# Designing a minibinder for the protease Prp

The target is the ribosomal processing cysteine protease Prp from Oscillospiraceae.

Target sequence: MICADFFRNEHDRLVGFRITGHAGYADYGEDVCCASVSSAVMLTANTVTEAFKIKADVAVEENEIILRLENDSSEEGDKLILGLLTHLYFLAEEFSGRIKVTVRDN

Starting minibinder: SNRFMEALREGGGDPERIKELLLEVVEEFDPEDDREKFVQGALRALAMYASAKGDKRAFEELADFQNSVEEMSDEEVKERLRELIEELFDN

Folding the sequences together gives this model.
């Protein structure tokens, strides 16, 4: 199971996420669900840091991907992470029982 | 064929009308229908509306519902959907 945790601050802005389980590519060609999530997460992280030049701490491990915005008041960062949240929410529908999406306080 | 998504479109950006239509869809749910399809239709429409409004607190509640819905009765599902709709449009 993939667990996608999104963090919001006291102003209802998304400030980061943590993806665990098969977020990385631990096993080649194994799971379309895992590949779909990893691709969307990396696209989002790269868009935040490279396309928008938003300062963020990104950690990529075998079973875990973390992104944290340095500036928790970034409107652009909030919208980019919301795009991922929305996308993974719909992927959880497509891959029933394979993805758990959670939104929680930071 | 997603009646919740049709409600969003028919409401024409009017929150009061959208809320009314969504609640009508919940009340018309027949236990003999595909419960999983009904719940997925609701979650998609409510998530789309919450996303459009940037309402992350609503996403938190939708995610909690999605993660617990399999343990609910049909009546509990309807009650919870009514609550989610009321809260989403109360803000």
């Amino acid at each position: 199971m993939i667990c996608a945790d999104f963090f919001r601050n006291e102003h209802d802005r998304l400030v980061g996420f943590r993806i665990t389980g098969h977020a990385g590519y631990a096993d080649y060609g194994e799971d379309v669900c895992c590949a779909s999530v990893s691709s969307a997460v990396m696209l989002t992280a790269n868009t935040v840091t490279e396309a928008f030049k938003i300062k963020a701490d990104v950690a990529v491990e075998e079973n875990e991907i973390i992104l944290r915005l340095e500036n928790d008041s970034s409107e652009e960062g909030d919208k980019l992470i919301l795009g991922l949240l929305t996308h993974l929410y719909f992927l959880a529908e497509e891959f029933s029982g394979r993805i758990k999406v959670t939104v929680r306080d930071n | 064929s997603n009646r919740f998504m049709e409600a969003l479109r028919e409401g024409g950006g009017d929150p009061e009308r959208i809320k009314e239509l969504l609640l009508e869809v919940v009340e018309e749910f027949d236990p003999e229908d595909d419960r999983e399809k009904f719940v997925q239709g609701a979650l998609r429409a409510l998530a789309m509306y919450a996303s459009a409004k940037g309402d992350k607190r609503a996403f938190e509640e939708l995610a909690d519902f999605q993660n617990s819905v399999e343990e609910m009765s049909d009546e509990e599902v309807k009650e919870r959907l009514r609550e989610l709709i009321e809260e989403l449009f109360d803000n």

Every structure and binding outcome here is a computational prediction, not a measurement.

## 1. Q40K+K56S

The binder's Q40 rests against the target's E93. Its K56 hydrogen-bonds to the target's D12, touches L14 and forms a salt bridge with D78. Is Q40K+K56S predicted to improve on the starting design?

No, it is a large step backward, with no reliable bound structure. Serine lacks lysine's reach and charge, which may be the problem. The start remains the template, the best design so far.

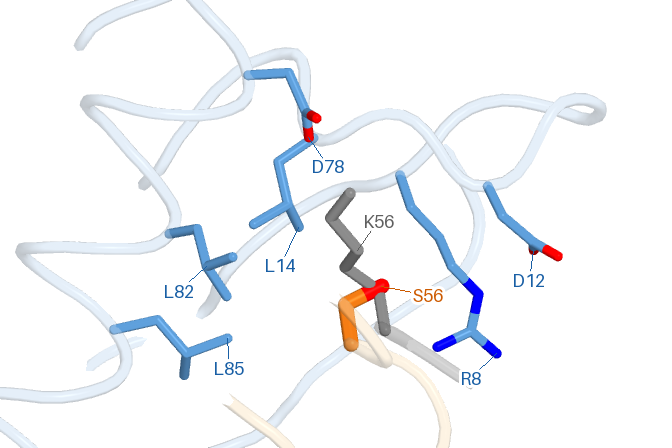
K56S near the target's D12, L14 and D78, with the old side chain gray, the new one orange and target residues blue. Here and below, any dashes link polar atoms that lie close in one sampled model; the text follows the consensus of the predictions, so the two can differ.

## 2. E60D+Q66N

In helix 4, E60 pairs with the target's R8 and touches V103, while Q66 lies against the target's Y89. If we make E60D+Q66N, do we lose predicted affinity?

Yes, it falls, and the placement becomes uncertain. Each swap keeps the chemistry but removes a carbon, suggesting that reach matters at one or both positions.

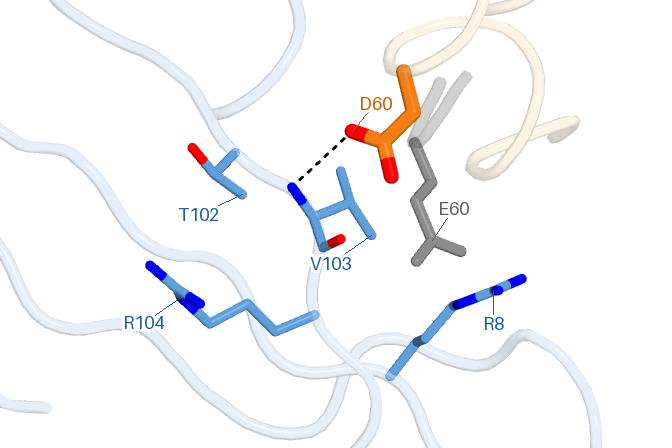
E60D beside the target's R8 and V103.

## 3. Q40R+Q66R

These glutamines contact the target's E93 and Y89, respectively. Does Q40R+Q66R raise predicted binding?

It does, and this becomes the template. R40 forms a salt bridge with E93, and R66 adds a hydrogen bond to Y89's backbone, though the binder's L43 slips off Y89. Long, positive side chains seem to suit this acidic edge.

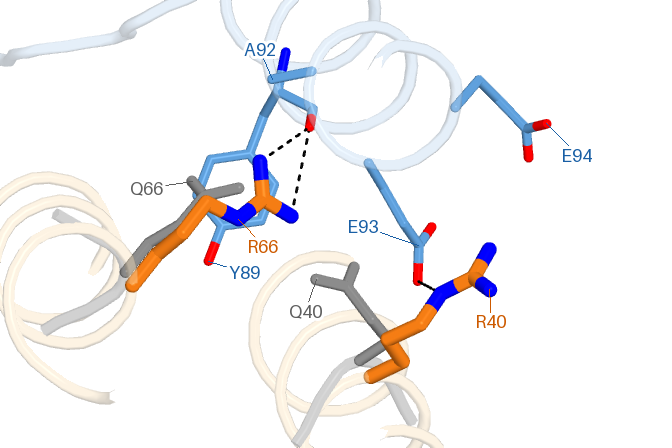
Q40R and Q66R with the target's Y89 and E93.

## 4. R57H+L62Y

R57 touches the target's R8 and bonds to D12 through its own backbone; L62 leans on the target's Y89. Does R57H+L62Y improve modelled recognition?

No, it worsens sharply. H57 hydrogen-bonds to R8 and Y62 still meets Y89, but the D12 bond goes and helix 3 loses contacts with the target's F90 and E93. The bulkier tyrosine may push that helix aside.

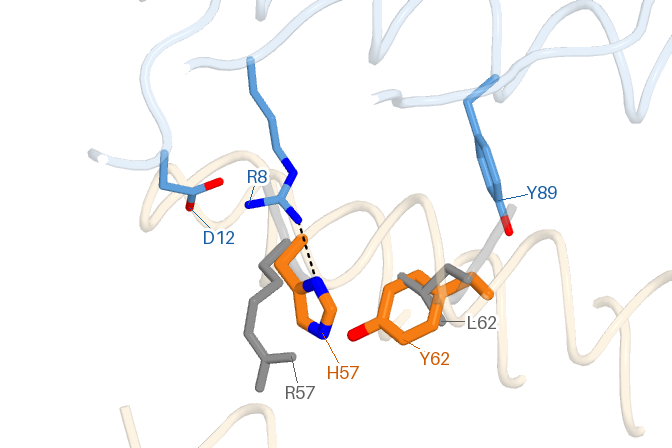
R57H and L62Y with the target's R8, D12 and Y89.

## 5. S51G+D55E

S51 hydrogen-bonds to the target's T86, and the loop residue D55 sits near the target's similarly charged D12. Does S51G+D55E compromise predicted recognition?

Yes, severely, and no dependable complex emerges. Glycine removes the hydroxyl and may loosen helix 3, while glutamate preserves the repulsion.

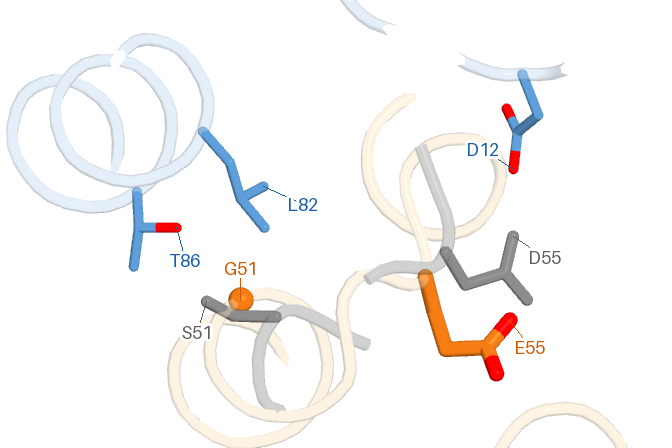
S51G and D55E near the target's D12 and T86.

## 6. G54A+F59L

G54 only grazes the target's D12 and L82, whereas F59 nestles among its L82, L85, T86 and Y89. With G54A+F59L, is predicted binding stronger or weaker?

Much weaker, with no trustworthy placement. Leucine probably cannot fill the hydrophobic patch as the ring does, though the loop swap could contribute.

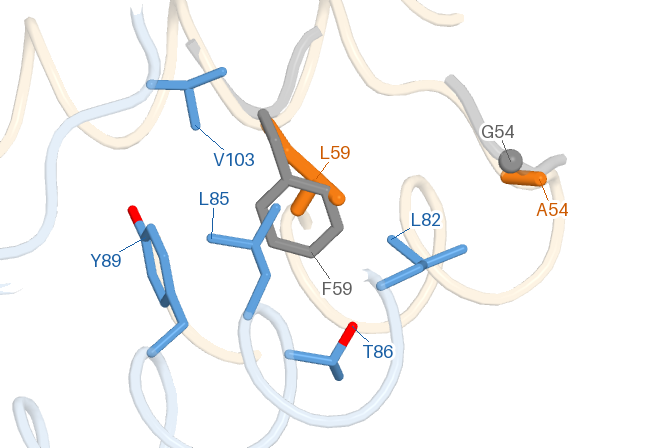
G54A and F59L, with the target's L82, L85, T86 and Y89.

## 7. D55I+R57Y

D55 neighbors the target's D12, and R57 contacts both D12 and R8. Is D55I+R57Y predicted to beat the template?

No, it is a step backward. I55 removes the repulsion, Y57 touches R8 and D12, and the binder's R66 gains a salt bridge. But F59 loses the target's L82 and T86, suggesting that gains at the edges cannot pay for looser central packing.

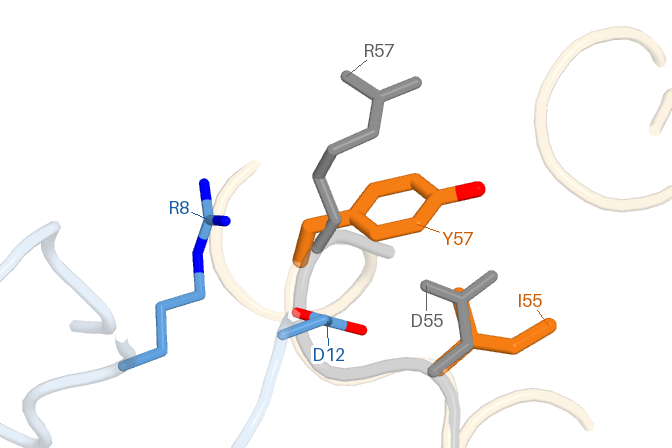
D55I and R57Y beside the target's R8 and D12.

## 8. A47G

A47, in helix 3, presses on the target's Y89 and F90. Does A47G cost us predicted affinity?

No, we gain it, and the swap joins the template. G47 hardly touches the rings, and the binder's R44 loses its salt bridge to E93, but L43 gains a backbone hydrogen bond to Y89. Removing the methyl group plausibly lets the helix settle closer.

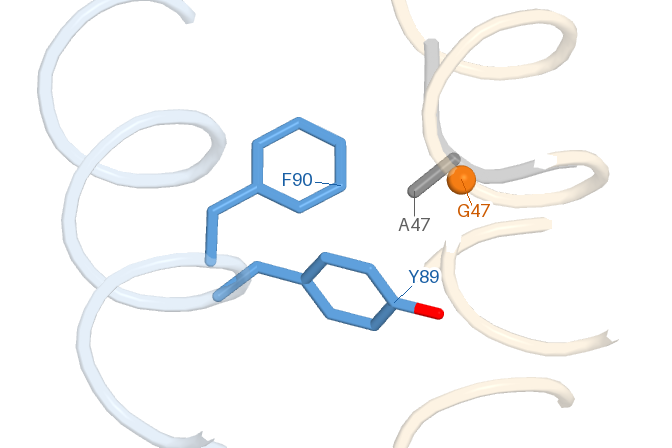
A47G facing the target's Y89 and F90.

## 9. D55S+K56R

D55 lies near the target's D12, while K56 engages its D12, L14 and D78. Does D55S+K56R raise computed binding?

It doesn't; it lowers it greatly. S55 makes no lasting contact. R56 keeps the D78 salt bridge and touches L82, but loses L14 and one bond to D12, and the binder's S51 and R57 lose hydrogen bonds too. Positive charge alone seems insufficient here.

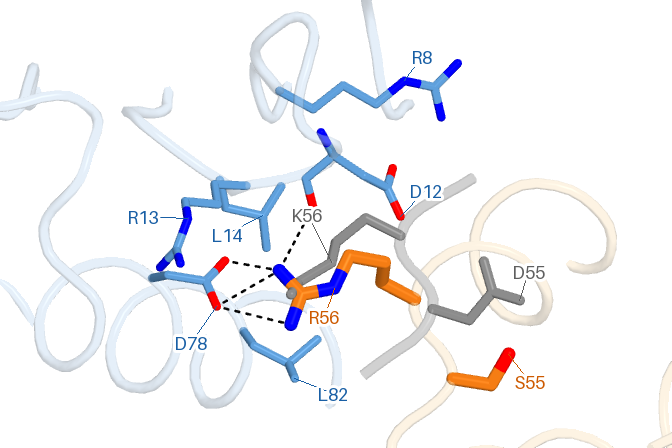
D55S and K56R with the target's D12, L14, D78 and L82.

## 10. G47S+F59L

G47 skims the target's Y89 and F90, and F59 covers the patch around its L82 and L85. Does G47S+F59L improve predicted recognition?

No, it worsens badly, and the binding mode is uncertain. Both variants carrying F59L fare this way, which implicates the missing ring, although serine could also crowd position 47.

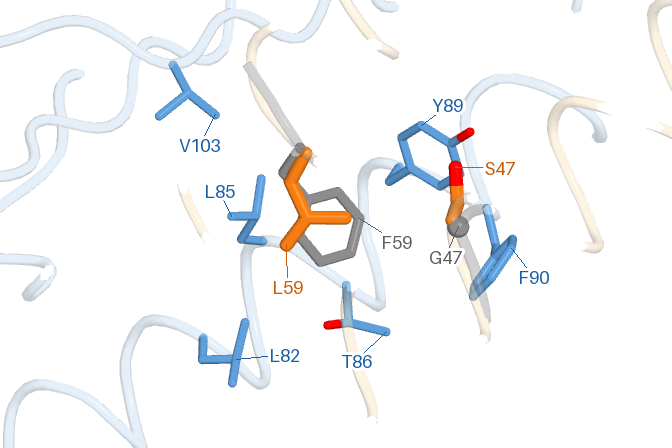
G47S and F59L laid onto the template's pose, with the target's L82, L85, Y89 and F90.

## 11. G54E+A63T

G54 brushes the target's D12 and L82, and A63 its V101 and T102. Does G54E+A63T compromise modelled recognition?

No, recognition improves, and both swaps carry forward. E54 lies against L82, and T63 against the target's Y89 and V101. The binder's R57 gains a salt bridge to D12, while S51 and K56 each lose a hydrogen bond. Either larger side chain may help by filling spare room.

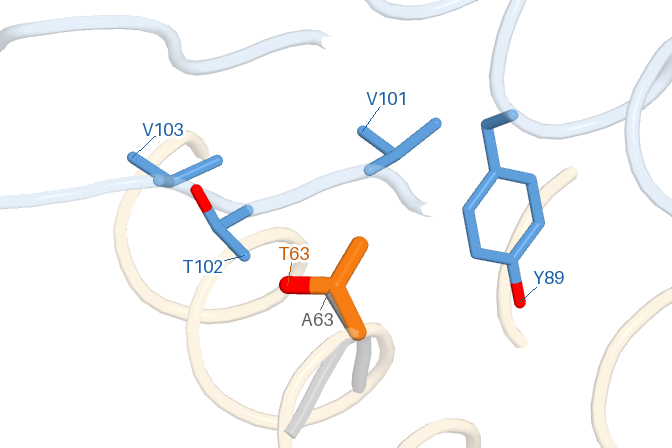
A63T beside the target's Y89 and V101.

## 12. R44W+E54W

R44 now has only glancing contact with the target's Y89 and F90, and E54 rests on its L82. Should we expect R44W+E54W to bind more strongly or more weakly?

Far more weakly. W44 meets the target's F90 and E93, and W54 its K79 and L82, yet the binder's F59 loses L82. The big rings may prop the interface open.

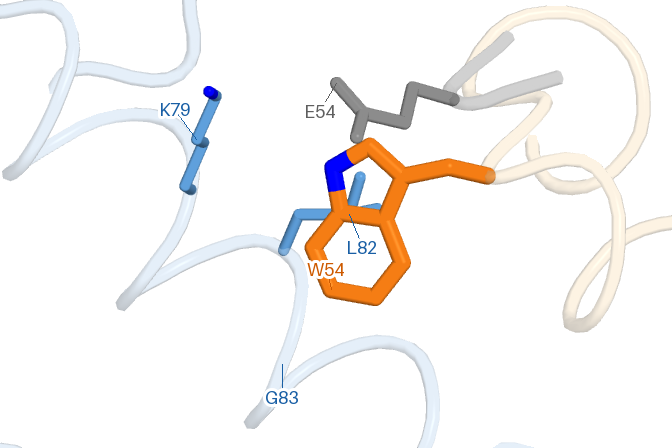
E54W near the target's K79 and L82.

## 13. E27D+E32S

Neither E27, in helix 2, nor E32, in a loop, consistently touches the target. Is E27D+E32S a predicted improvement?

No, it is a setback. Both positions stay out of contact, and R57 loses its salt bridge to the target's D12. The contacts offer no clear explanation.

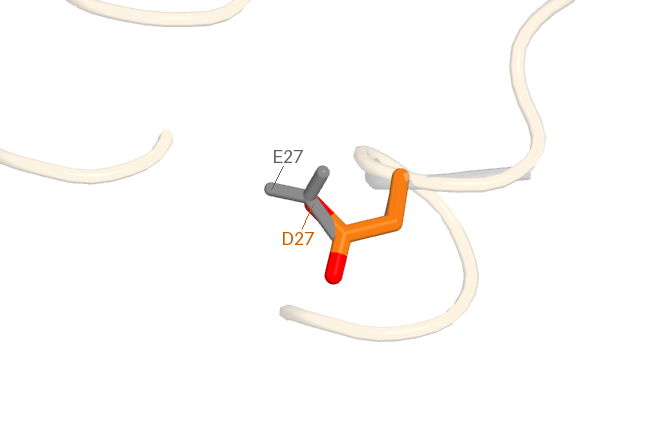
E27D, with no target residue close enough to draw.

## 14. V25L+S51A

V25 is away from the interface, and S51 now only grazes the target's T86. If we make V25L+S51A, does predicted affinity drop?

No, it is roughly kept, and the template stays. A51 also grazes T86, and L25 makes no contact. R57's salt bridge disappears again, so neither it nor the serine hydroxyl looks essential at this stage.

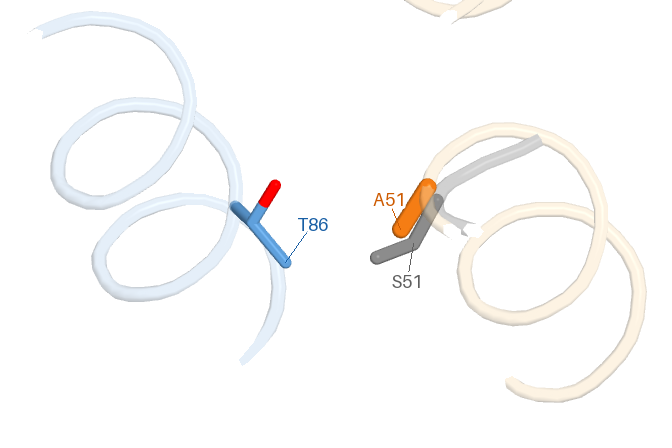
S51A beside the target's T86.

## 15. K37A+E61L

K37 in helix 3 and E61 in helix 4 have no stable target contacts. Does K37A+E61L raise predicted binding?

It does, giving a new template. Neither new residue engages the target, but K56 regains its backbone hydrogen bond to the target's D12, even as R57's salt bridge goes. Alanine and leucine favor helices and may steady the fold; the contacts alone don't explain the gain.

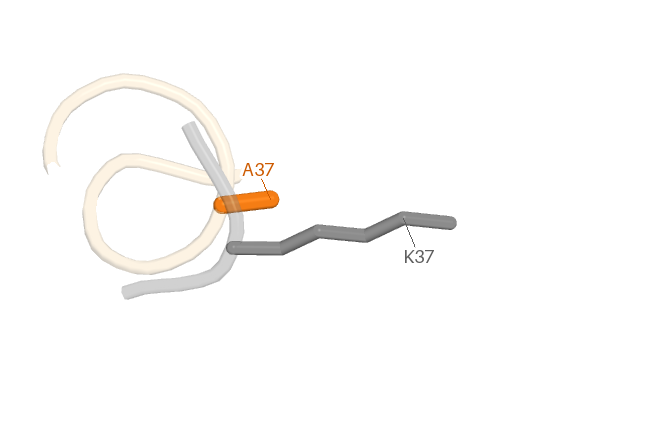
K37A, with no target residue within drawing range.

## 16. G47A+N67P

G47 lightly touches the target's Y89 and F90, while N67 contacts its K100 and hydrogen-bonds to V101's backbone. Does G47A+N67P improve computed recognition?

No, it worsens. A47 presses on both rings again, P67 makes no steady contact, and the binder's L43 and R66 lose their hydrogen bonds to Y89. Proline probably distorts helix 4, and alanine likely undoes the benefit of trial 8.

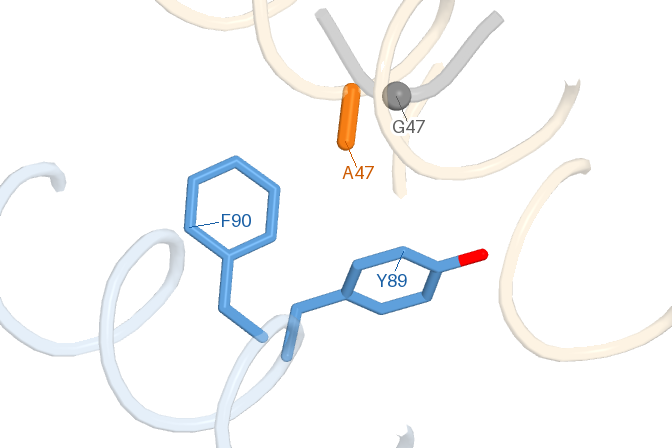
G47A facing the target's Y89 and F90.

## The best design

The design from trial 15 carries K37A+Q40R+A47G+G54E+E61L+A63T+Q66R. It is predicted to bind far better than the start, with a confidently modelled interface.

Final sequence: SNRFMEALREGGGDPERIKELLLEVVEEFDPEDDREAFVRGALRALGMYASAKEDKRAFELLTDFRNSVEEMSDEEVKERLRELIEELFDN

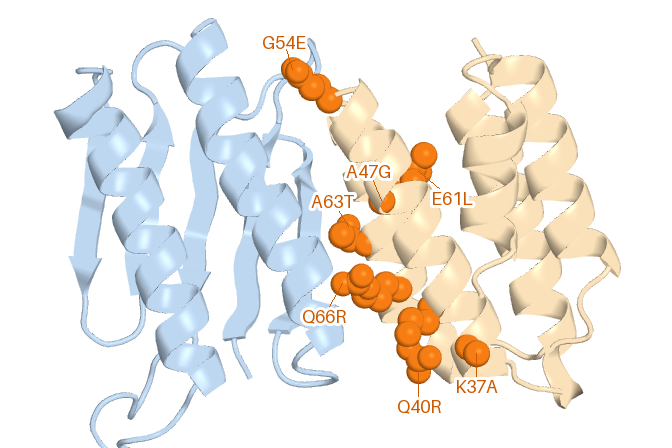
The final complex, target pale blue and binder pale orange, with side chains that differ from the start as orange spheres.

## What this target wants

The predictions favor phenylalanine at binder position 59, covering the target's L82, L85, T86 and Y89. Around the target's Y89 and F90, the best design places M48, L62 and T63, with glycine at 47 apparently making room.

At the edges, the models favor long charged side chains: binder K56 for the target's D12 and D78, E60 for its R8, and R40 for its E93. The binder's E54 lies on the target's L82 and pairs with K79, while R66 and N67 hydrogen-bond to the target's backbone.

The predictions discourage shortening binder residues 56, 59, 60 or 66, replacing K56 with arginine, adding aromatic bulk at 44, 54, 57 or 62, and putting proline at 67. Only A47G is tested alone, so the other preferences are inferred from paired swaps.